A binder for this site has to cover neighboring strands and helices, where nonpolar side chains lie among acidic ones and exposed backbone groups. Burying the nonpolar surface is favorable, but each polar group that loses its water needs a new partner. The target is a RelE/StbE family addiction module toxin from Pseudomonadota, and the sequence may represent one domain of it.

Target sequence: MIVVWLQDALDDLDRNIDYIAERNPSAAVDQDELITDQVSAHANFPEMGRTGRMKTTRELVIQGTAFIAVYRVKKRYKIVEVIRLLHGNQQWP

Starting design, a 63-residue minibinder: SIEGFDPEGFEKVTTPEEARAKAAALQAAYERAGEPMPEEYRNALREFRRRMRMKVLKRLLAQ

The predicted pose of the binder on its target:
């Protein structure tokens, strides 16, 4: 399936990675790769994510990070839509 | 792949050509359904620029 990162999700990703990069650029690269690789791999099995806290959403815990990707599956279009990237204790909505 | 393309359909957009191909694939998926592609899906160029920044950073750190 095709992964689409919505604007809010890209904002979340940029904000969190930039924060890490200010302290540890190597860790920022590692975290970015973990997030994007796991989201990309998950798009092949999108129904394996747990039911999200909002209707029609699912959540993928990004192993090796403190992040959770919130997404929707648009089966008709063969799209996985990433809505947000949350830090583990972040309130959302 | 020899072209450097991810066979999983543009999950890692690393060139302007890949960004355009992803946008075209999304457009085509919506055209087949008879619907316009949502404007919020026009993020492939931003994804490309983001990937390039991280690729450059990774290369610099490896020196």
């Amino acid at each position: 399936m095709i992964v689409v990162w919505l604007q809010d999700a890209l904002d979340d990703l940029d904000r969190n990675i930039d924060y890490i990069a200010e302290r540890n650029p190597s860790a920022a690269v590692d975290q970015d790769e973990l997030i994007t690789d796991q989201v990309s791999a998950h798009a092949n099995f999108p129904e394996m994510g747990r039911t999200g806290r909002m209707k029609t959403t699912r959540e993928l815990v990004i192993q090796g990070t403190a992040f959770i990707a919130v997404y929707r599956v648009k089966k008709r279009y063969k799209i996985v839509e990433v809505i947000r990237l949350l830090h583990g204790n972040q309130q959302w909505p | 792949s020899i072209e450097g393309f991810d066979p999983e359909g543009f999950e890692k957009v690393t060139t302007p050509e890949e960004a355009r191909a992803k946008a075209a694939a999304l457009q085509a998926a919506y055209e087949r359904a008879g619907e316009p592609m949502p404007e919020e899906y026009r993020n492939a160029l931003r994804e490309f620029r983001r990937r390039m920044r991280m690729k450059v950073l990774k290369r610099l750190l490896a020196q």

Every structure here is a computed model of target and binder, and every outcome is a prediction drawn from those models, not a measurement. Each round makes one substitution in the current lead, which at first is the starting design.

## Round 1: R32→E

R32→E, in the binder's second helix, leaves predicted affinity about the same. Neither side chain makes a lasting contact with the target, which probably explains why the charge reversal matters so little. The current lead keeps R32.

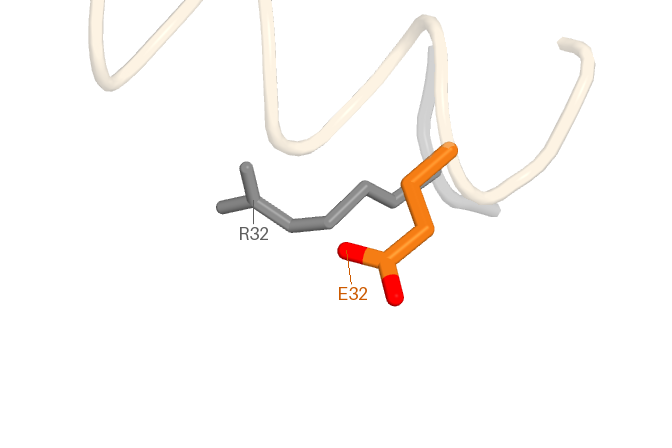
R32→E, with the old side chain in gray and the new in orange; target residues, blue in close-ups, are too distant to appear here. Only one of the repeated predictions is pictured each time, with dashes for its possible hydrogen bonds; a bond that most other predictions lack is treated as absent in the text.

## Round 2: K58→R

With K58→R in the third helix, computed binding holds level. Lysine lies against target V29 and E33 and forms a salt bridge with E33. Arginine keeps the V29 contact and the bridge, and also pairs with target D30. The extra pairing brings no evident benefit, perhaps because water competes well for surface charges. K58 stays.

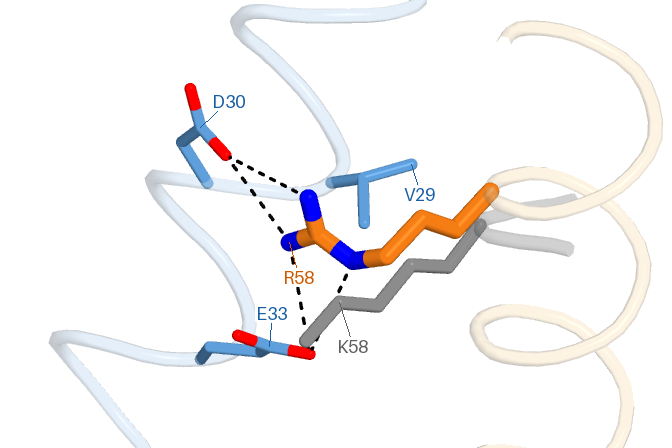
K58→R beside target V29, D30 and E33.

## Round 3: Y30→V

Predicted affinity is lower after Y30→V in the second helix. The tyrosine rests against target Y77 and I79, while the valine variant cannot be placed reliably on the target. A short, branched side chain probably cannot span the surface that the ring covers. Y30 is retained.

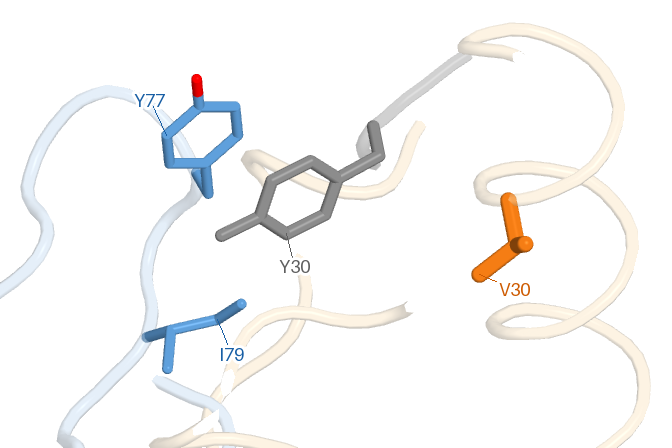
Y30→V near target Y77 and I79, with the variant overlaid on the earlier design's pose.

## Round 4: K22→M

K22→M, also in the second helix, is expected to give a weaker binder. Lysine touches target I2 and hydrogen bonds to the backbone of target V3. Methionine has similar reach but no side-chain donor, so loss of that bond is a plausible cause, although the variant's binding mode is uncertain. The current lead is unchanged.

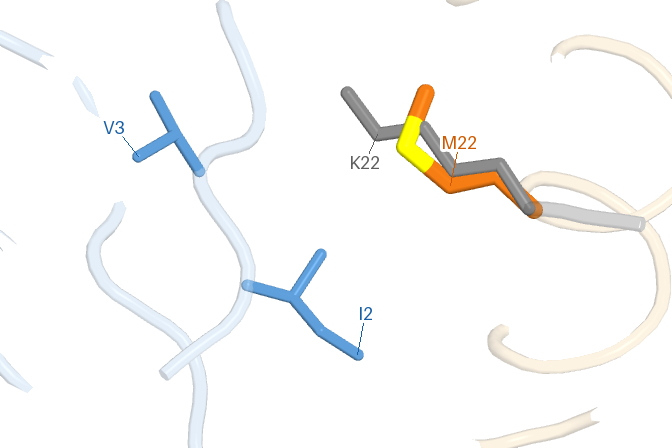
K22→M with target I2 and V3.

## Round 5: M54→E

Computed binding goes down with M54→E in the third helix. Methionine nestles among target I17, V29 and D32. No dependable complex emerges for the variant, but glutamate at this spot would put a negative charge beside nonpolar side chains and another acid, both likely to be costly. M54 remains.

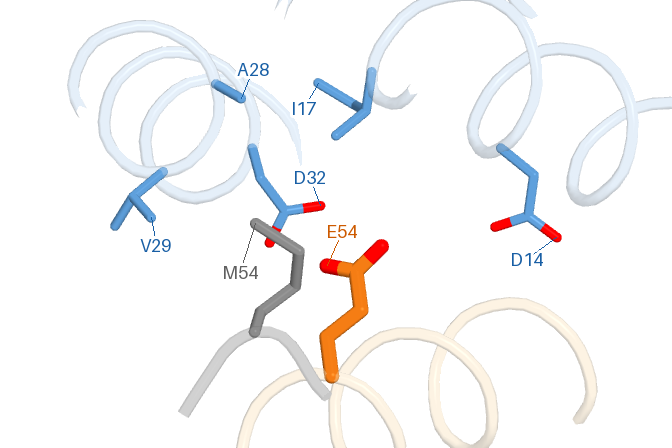
M54→E overlaid on the earlier pose, among target D14, I17, A28, V29 and D32.

## Round 6: E8→K

E8→K in the first helix makes no appreciable difference to predicted affinity. Glutamate hydrogen bonds to target N44, whereas lysine finds no regular partner. That bond therefore seems to contribute little. The substitution is not carried forward.

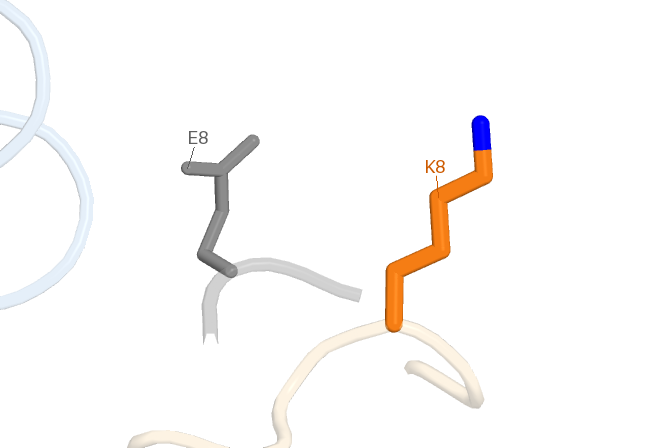
E8→K with the old binder overlaid on the new pose and no target residue near enough to draw.

## Round 7: N43→L

The variant carrying N43→L in the third helix is expected to be a weaker binder. Asparagine hydrogen bonds to the backbone of target W5 and touches target L10. Leucine's side chain cannot make such a bond, which may account for the result, though the model leaves its placement unresolved. The current lead keeps N43.

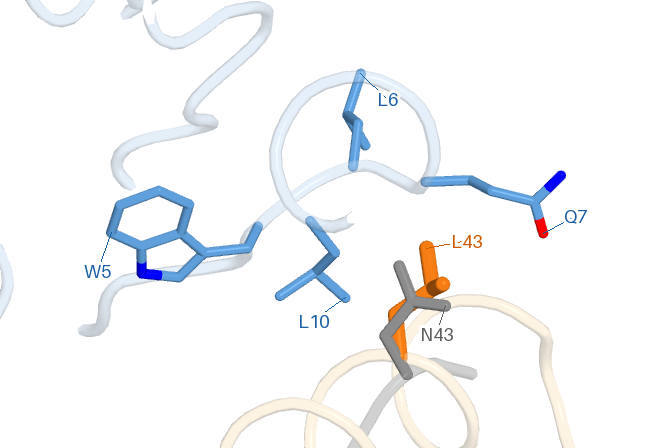
N43→L beside target W5, L6, Q7 and L10.

## Round 8: L57→V

L57→V, farther along the third helix, lowers predicted affinity. Leucine reaches target P25 and V29, and with valine the complex is poorly defined. Valine is both shorter and less suited to a helix, and either property could be responsible. L57 is kept.

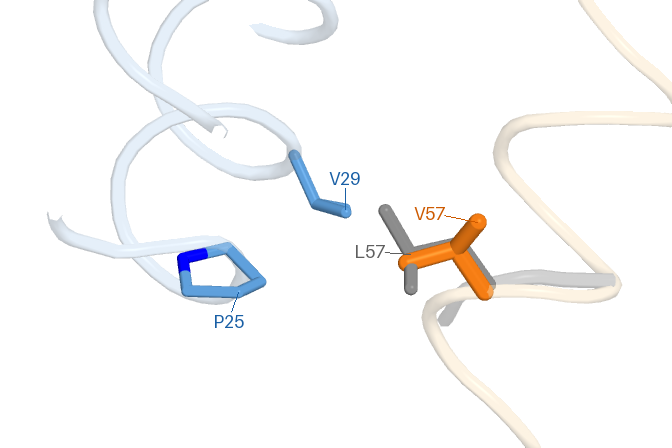
L57→V with target P25 and V29.

## Round 9: E11→R

After E11→R in the first helix, computed binding goes down. Glutamate hydrogen bonds to the backbone of target V3 and lies against V3 and S40. Arginine swaps a hydrogen-bond acceptor for a bulkier donor, which may not suit that stretch of backbone, but there is no trustworthy pose to confirm this. E11 stays.

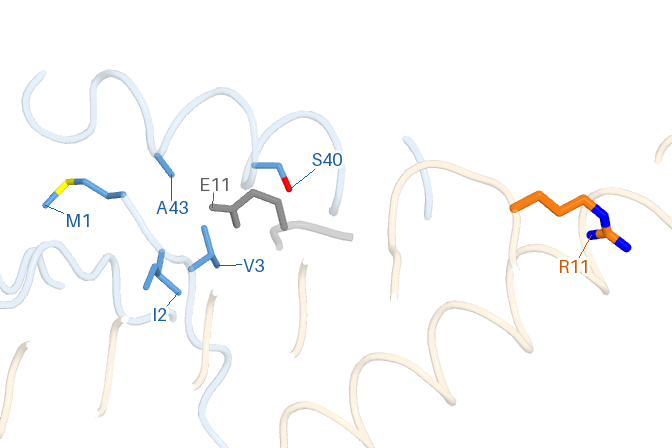
E11→R overlaid on the earlier pose, near target M1, I2, V3, S40 and A43.

## Round 10: E35→F

A weaker binder is predicted from E35→F, in the loop between the second and third helices. Glutamate both touches target Y77 and hydrogen bonds to it. Phenylalanine offers a ring but no comparable acceptor, and the variant settles into no clear arrangement. The polar interaction may matter here, or the loop may tolerate the ring poorly. E35 is retained.

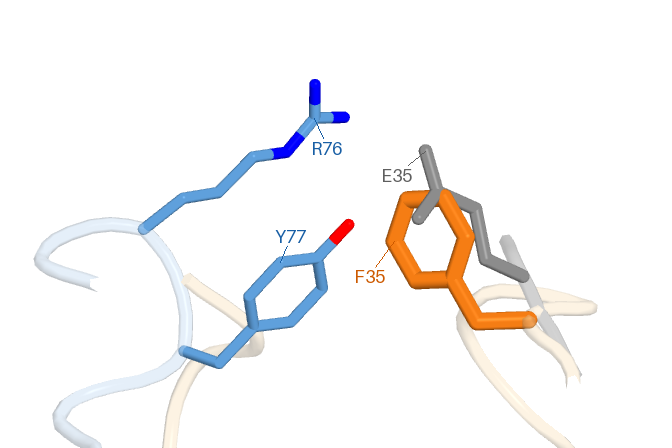
E35→F overlaid on the earlier pose, beside target R76 and Y77.

## Round 11: L26→Q

Predicted affinity is lower with L26→Q in the second helix. Leucine covers a nonpolar patch formed by I2, V4 and I79 on the target's strands. Where the variant would sit is unclear, but an amide pressed against these side chains would probably shed water without gaining hydrogen bonds. The current lead is unchanged.

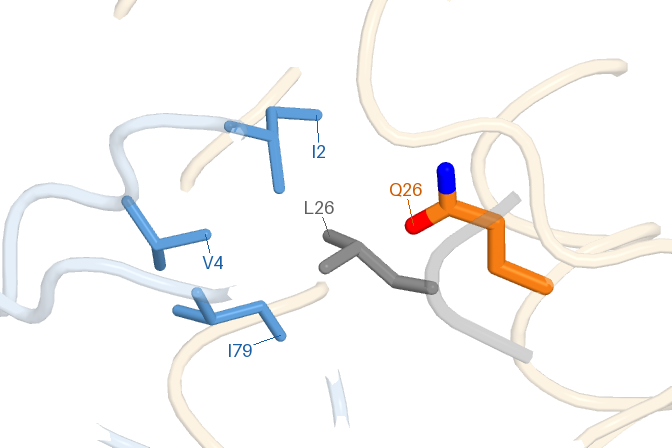
L26→Q with target I2, V4 and I79.

## Round 12: A33→F

With A33→F, near the end of the second helix, computed binding goes up sharply. Alanine touches target Y77, and its backbone hydrogen bonds to target R76. Phenylalanine lies against both residues. The backbone bond is no longer seen, nor is the bond from binder R46 to target Q7.

The ring's broad contact with the arginine and tyrosine apparently outweighs those losses, and both are common partners for an aromatic side chain. The F33 variant becomes the current lead.

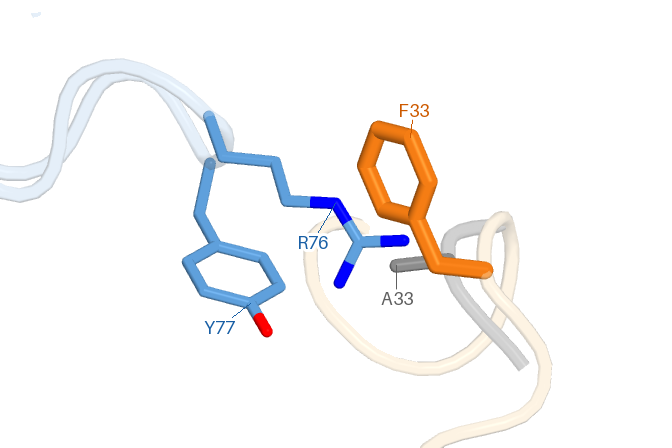
A33→F beside target R76 and Y77.

## Round 13: E40→Y

E40→Y, in the loop before the third helix, is expected to give a much weaker binder. Glutamate's only contact is with target L6, which does not explain so large a drop. The bulky ring might crowd the interface or reshape the loop, but the variant has no reliable pose in which to check. E40 remains.

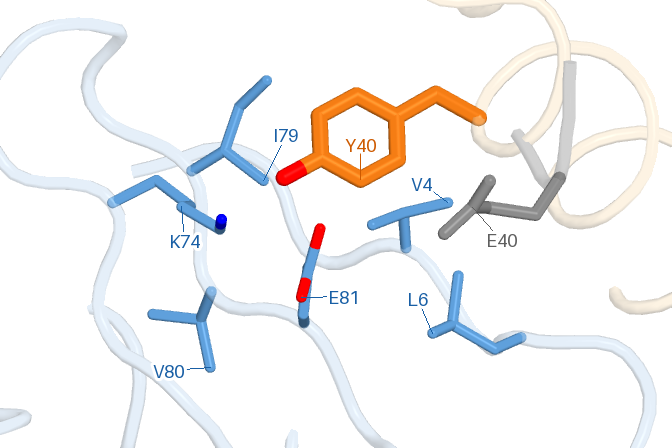
E40→Y overlaid on the earlier pose, with target V4, L6, K74, I79, V80 and E81.

## Round 14: N43→L

N43→L, now made alongside F33, lowers predicted affinity. This time leucine can be located, against target L6, Q7 and L10, and the hydrogen bond to the target's W5 backbone is gone. Elsewhere, binder E11 gains contact and a hydrogen bond with target V3, and binder K12 gains a salt bridge with target D37.

These additions do not compensate. Together with round 7, this suggests that satisfying the W5 backbone is worth more than extra nonpolar contact. N43 stays.

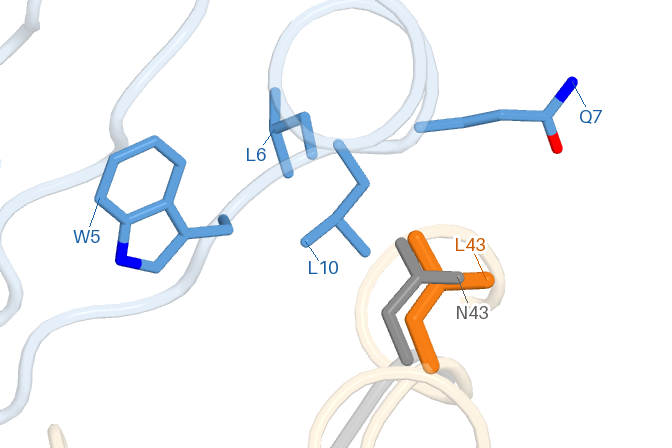
N43→L with target W5, L6, Q7 and L10.

## Round 15: R46→Q

Computed binding goes down after R46→Q in the third helix. Arginine lies along target L10 and forms salt bridges with target D11 and D14. Glutamine keeps the L10 contact and hydrogen bonds to target Q7, but loses the bridges. A neutral amide seems a poor replacement for a positive charge opposite these acids, and R46 is kept.

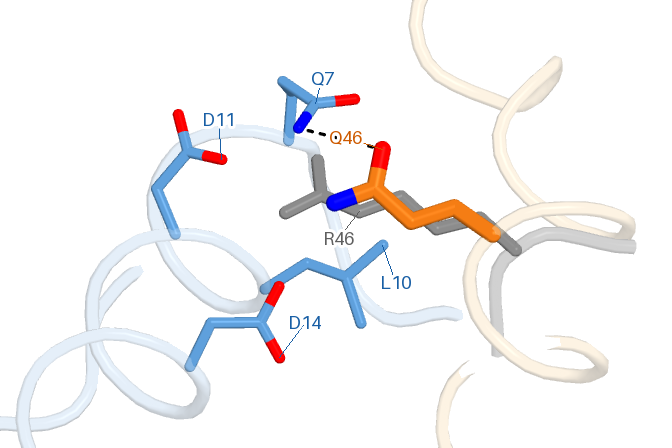
R46→Q near target Q7, L10, D11 and D14.

## Round 16: S1→Q

S1→Q, at the binder's N-terminus, is expected to weaken binding. Neither residue engages the target consistently, so the contacts do not explain the result. The current lead keeps S1.

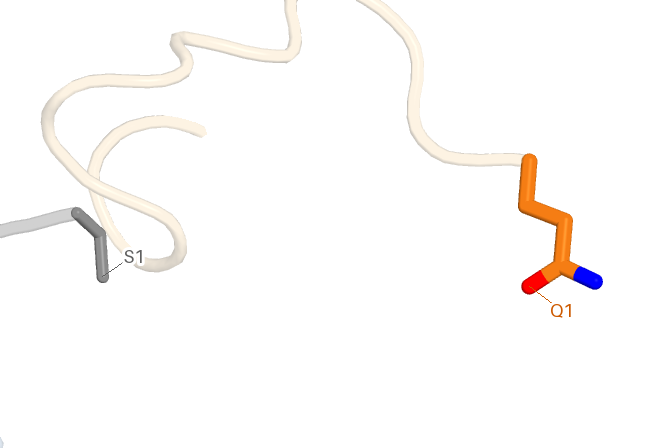
S1→Q with the old binder overlaid on the new pose and no target residue in range.

## Round 17: R50→Y

Predicted affinity is far lower with R50→Y in the third helix. Arginine touches target L13 while bridging target D14 and D32. The tyrosine variant yields no convincing complex. Removing the charge shared by those acids is a likely cause, and a rigid ring may also fit badly where a flexible chain ran. R50 is retained.

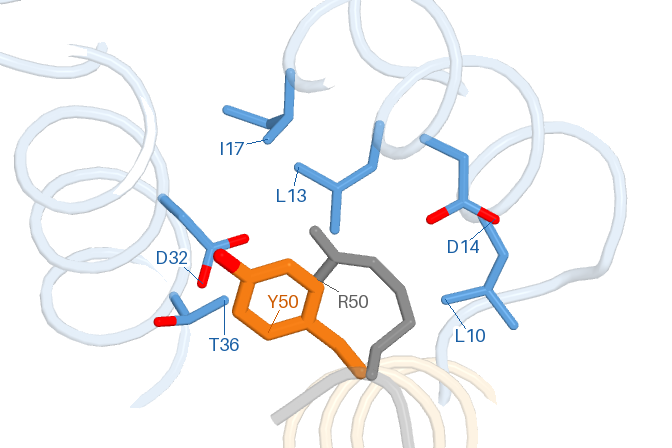
R50→Y overlaid on the earlier pose, among target L10, L13, D14, I17, D32 and T36.

## Round 18: A21→E

A21→E in the second helix is expected to give a stronger binder. Neither alanine nor glutamate has a persistent target partner, so direct contacts offer no explanation. An indirect effect on the binder's own helix or charge distribution is possible. The E21 variant becomes the current lead.

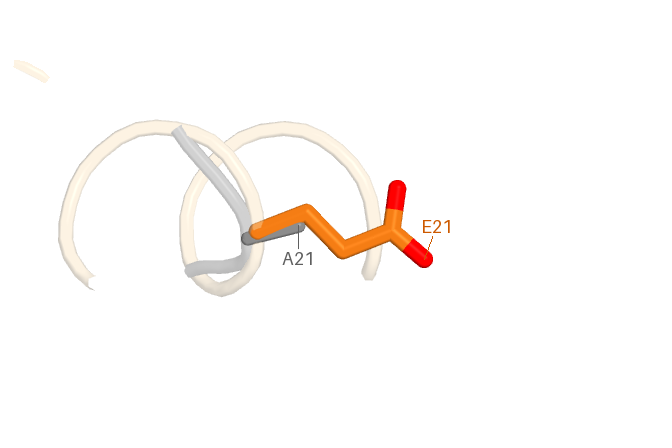
A21→E, with no target residue close enough to show.

## The resulting design

The best design overall carries A33→F and A21→E, and its predicted affinity is far higher than that of the starting design.

Final sequence: SIEGFDPEGFEKVTTPEEAREKAAALQAAYERFGEPMPEEYRNALREFRRRMRMKVLKRLLAQ

Its interface is modeled with confidence and is formed by the second helix, the third helix and the loop between them. Compared with the start, binder E35 adds a salt bridge to target R76, binder R53 adds one to target D14, and binder E47 reaches target W5. The first helix no longer shows steady contacts.

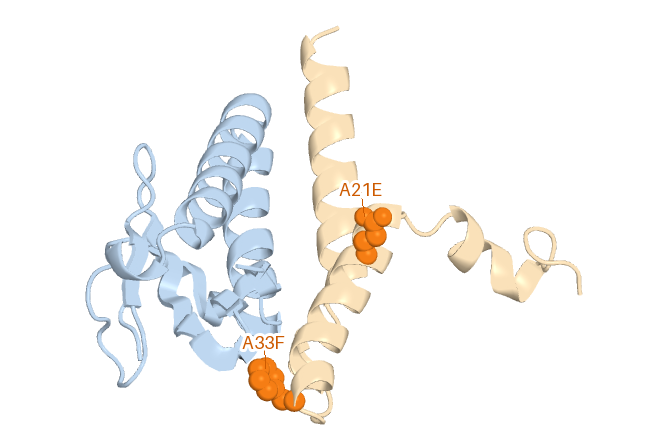
The final complex, with the target in pale blue, the binder in pale orange and the side chains that differ from the start as orange spheres.

## What this target wants from a binder

Over the target's strands and the adjoining R76 and Y77, the predictions favor large nonpolar side chains. Binder L26 covers target I2, V4 and I79, binder Y30 spans target Y77 and I79, and binder F33 lies against target R76 and Y77. Binder Y41 also covers the strands, though it is untested. Polar partners are favored alongside them: binder K22 for the target's V3 backbone, N43 for its W5 backbone and E35 for its R76 and Y77.

Along the target's acidic helices, the predictions favor arginine at binder positions 46 and 50, facing target D11, D14 and D32. They also favor nonpolar side chains with enough reach at binder positions 54 and 57, around target I17 and V29. Either lysine or arginine serves at binder position 58.

The models disfavor shortening the binder's Y30 or L57, making L26 or M54 polar, and removing the charge of R46 or R50. Extra nonpolar surface is no general remedy, since predicted binding falls when it displaces a hydrogen bond at binder position 22, 35 or 43, and falls steeply with tyrosine at 40. Charge reversal is tolerated at binder positions 8 and 32 but disfavored at 11. Away from the interface, the predictions prefer glutamate to alanine at binder position 21 and serine to glutamine at position 1, for reasons the contacts do not reveal.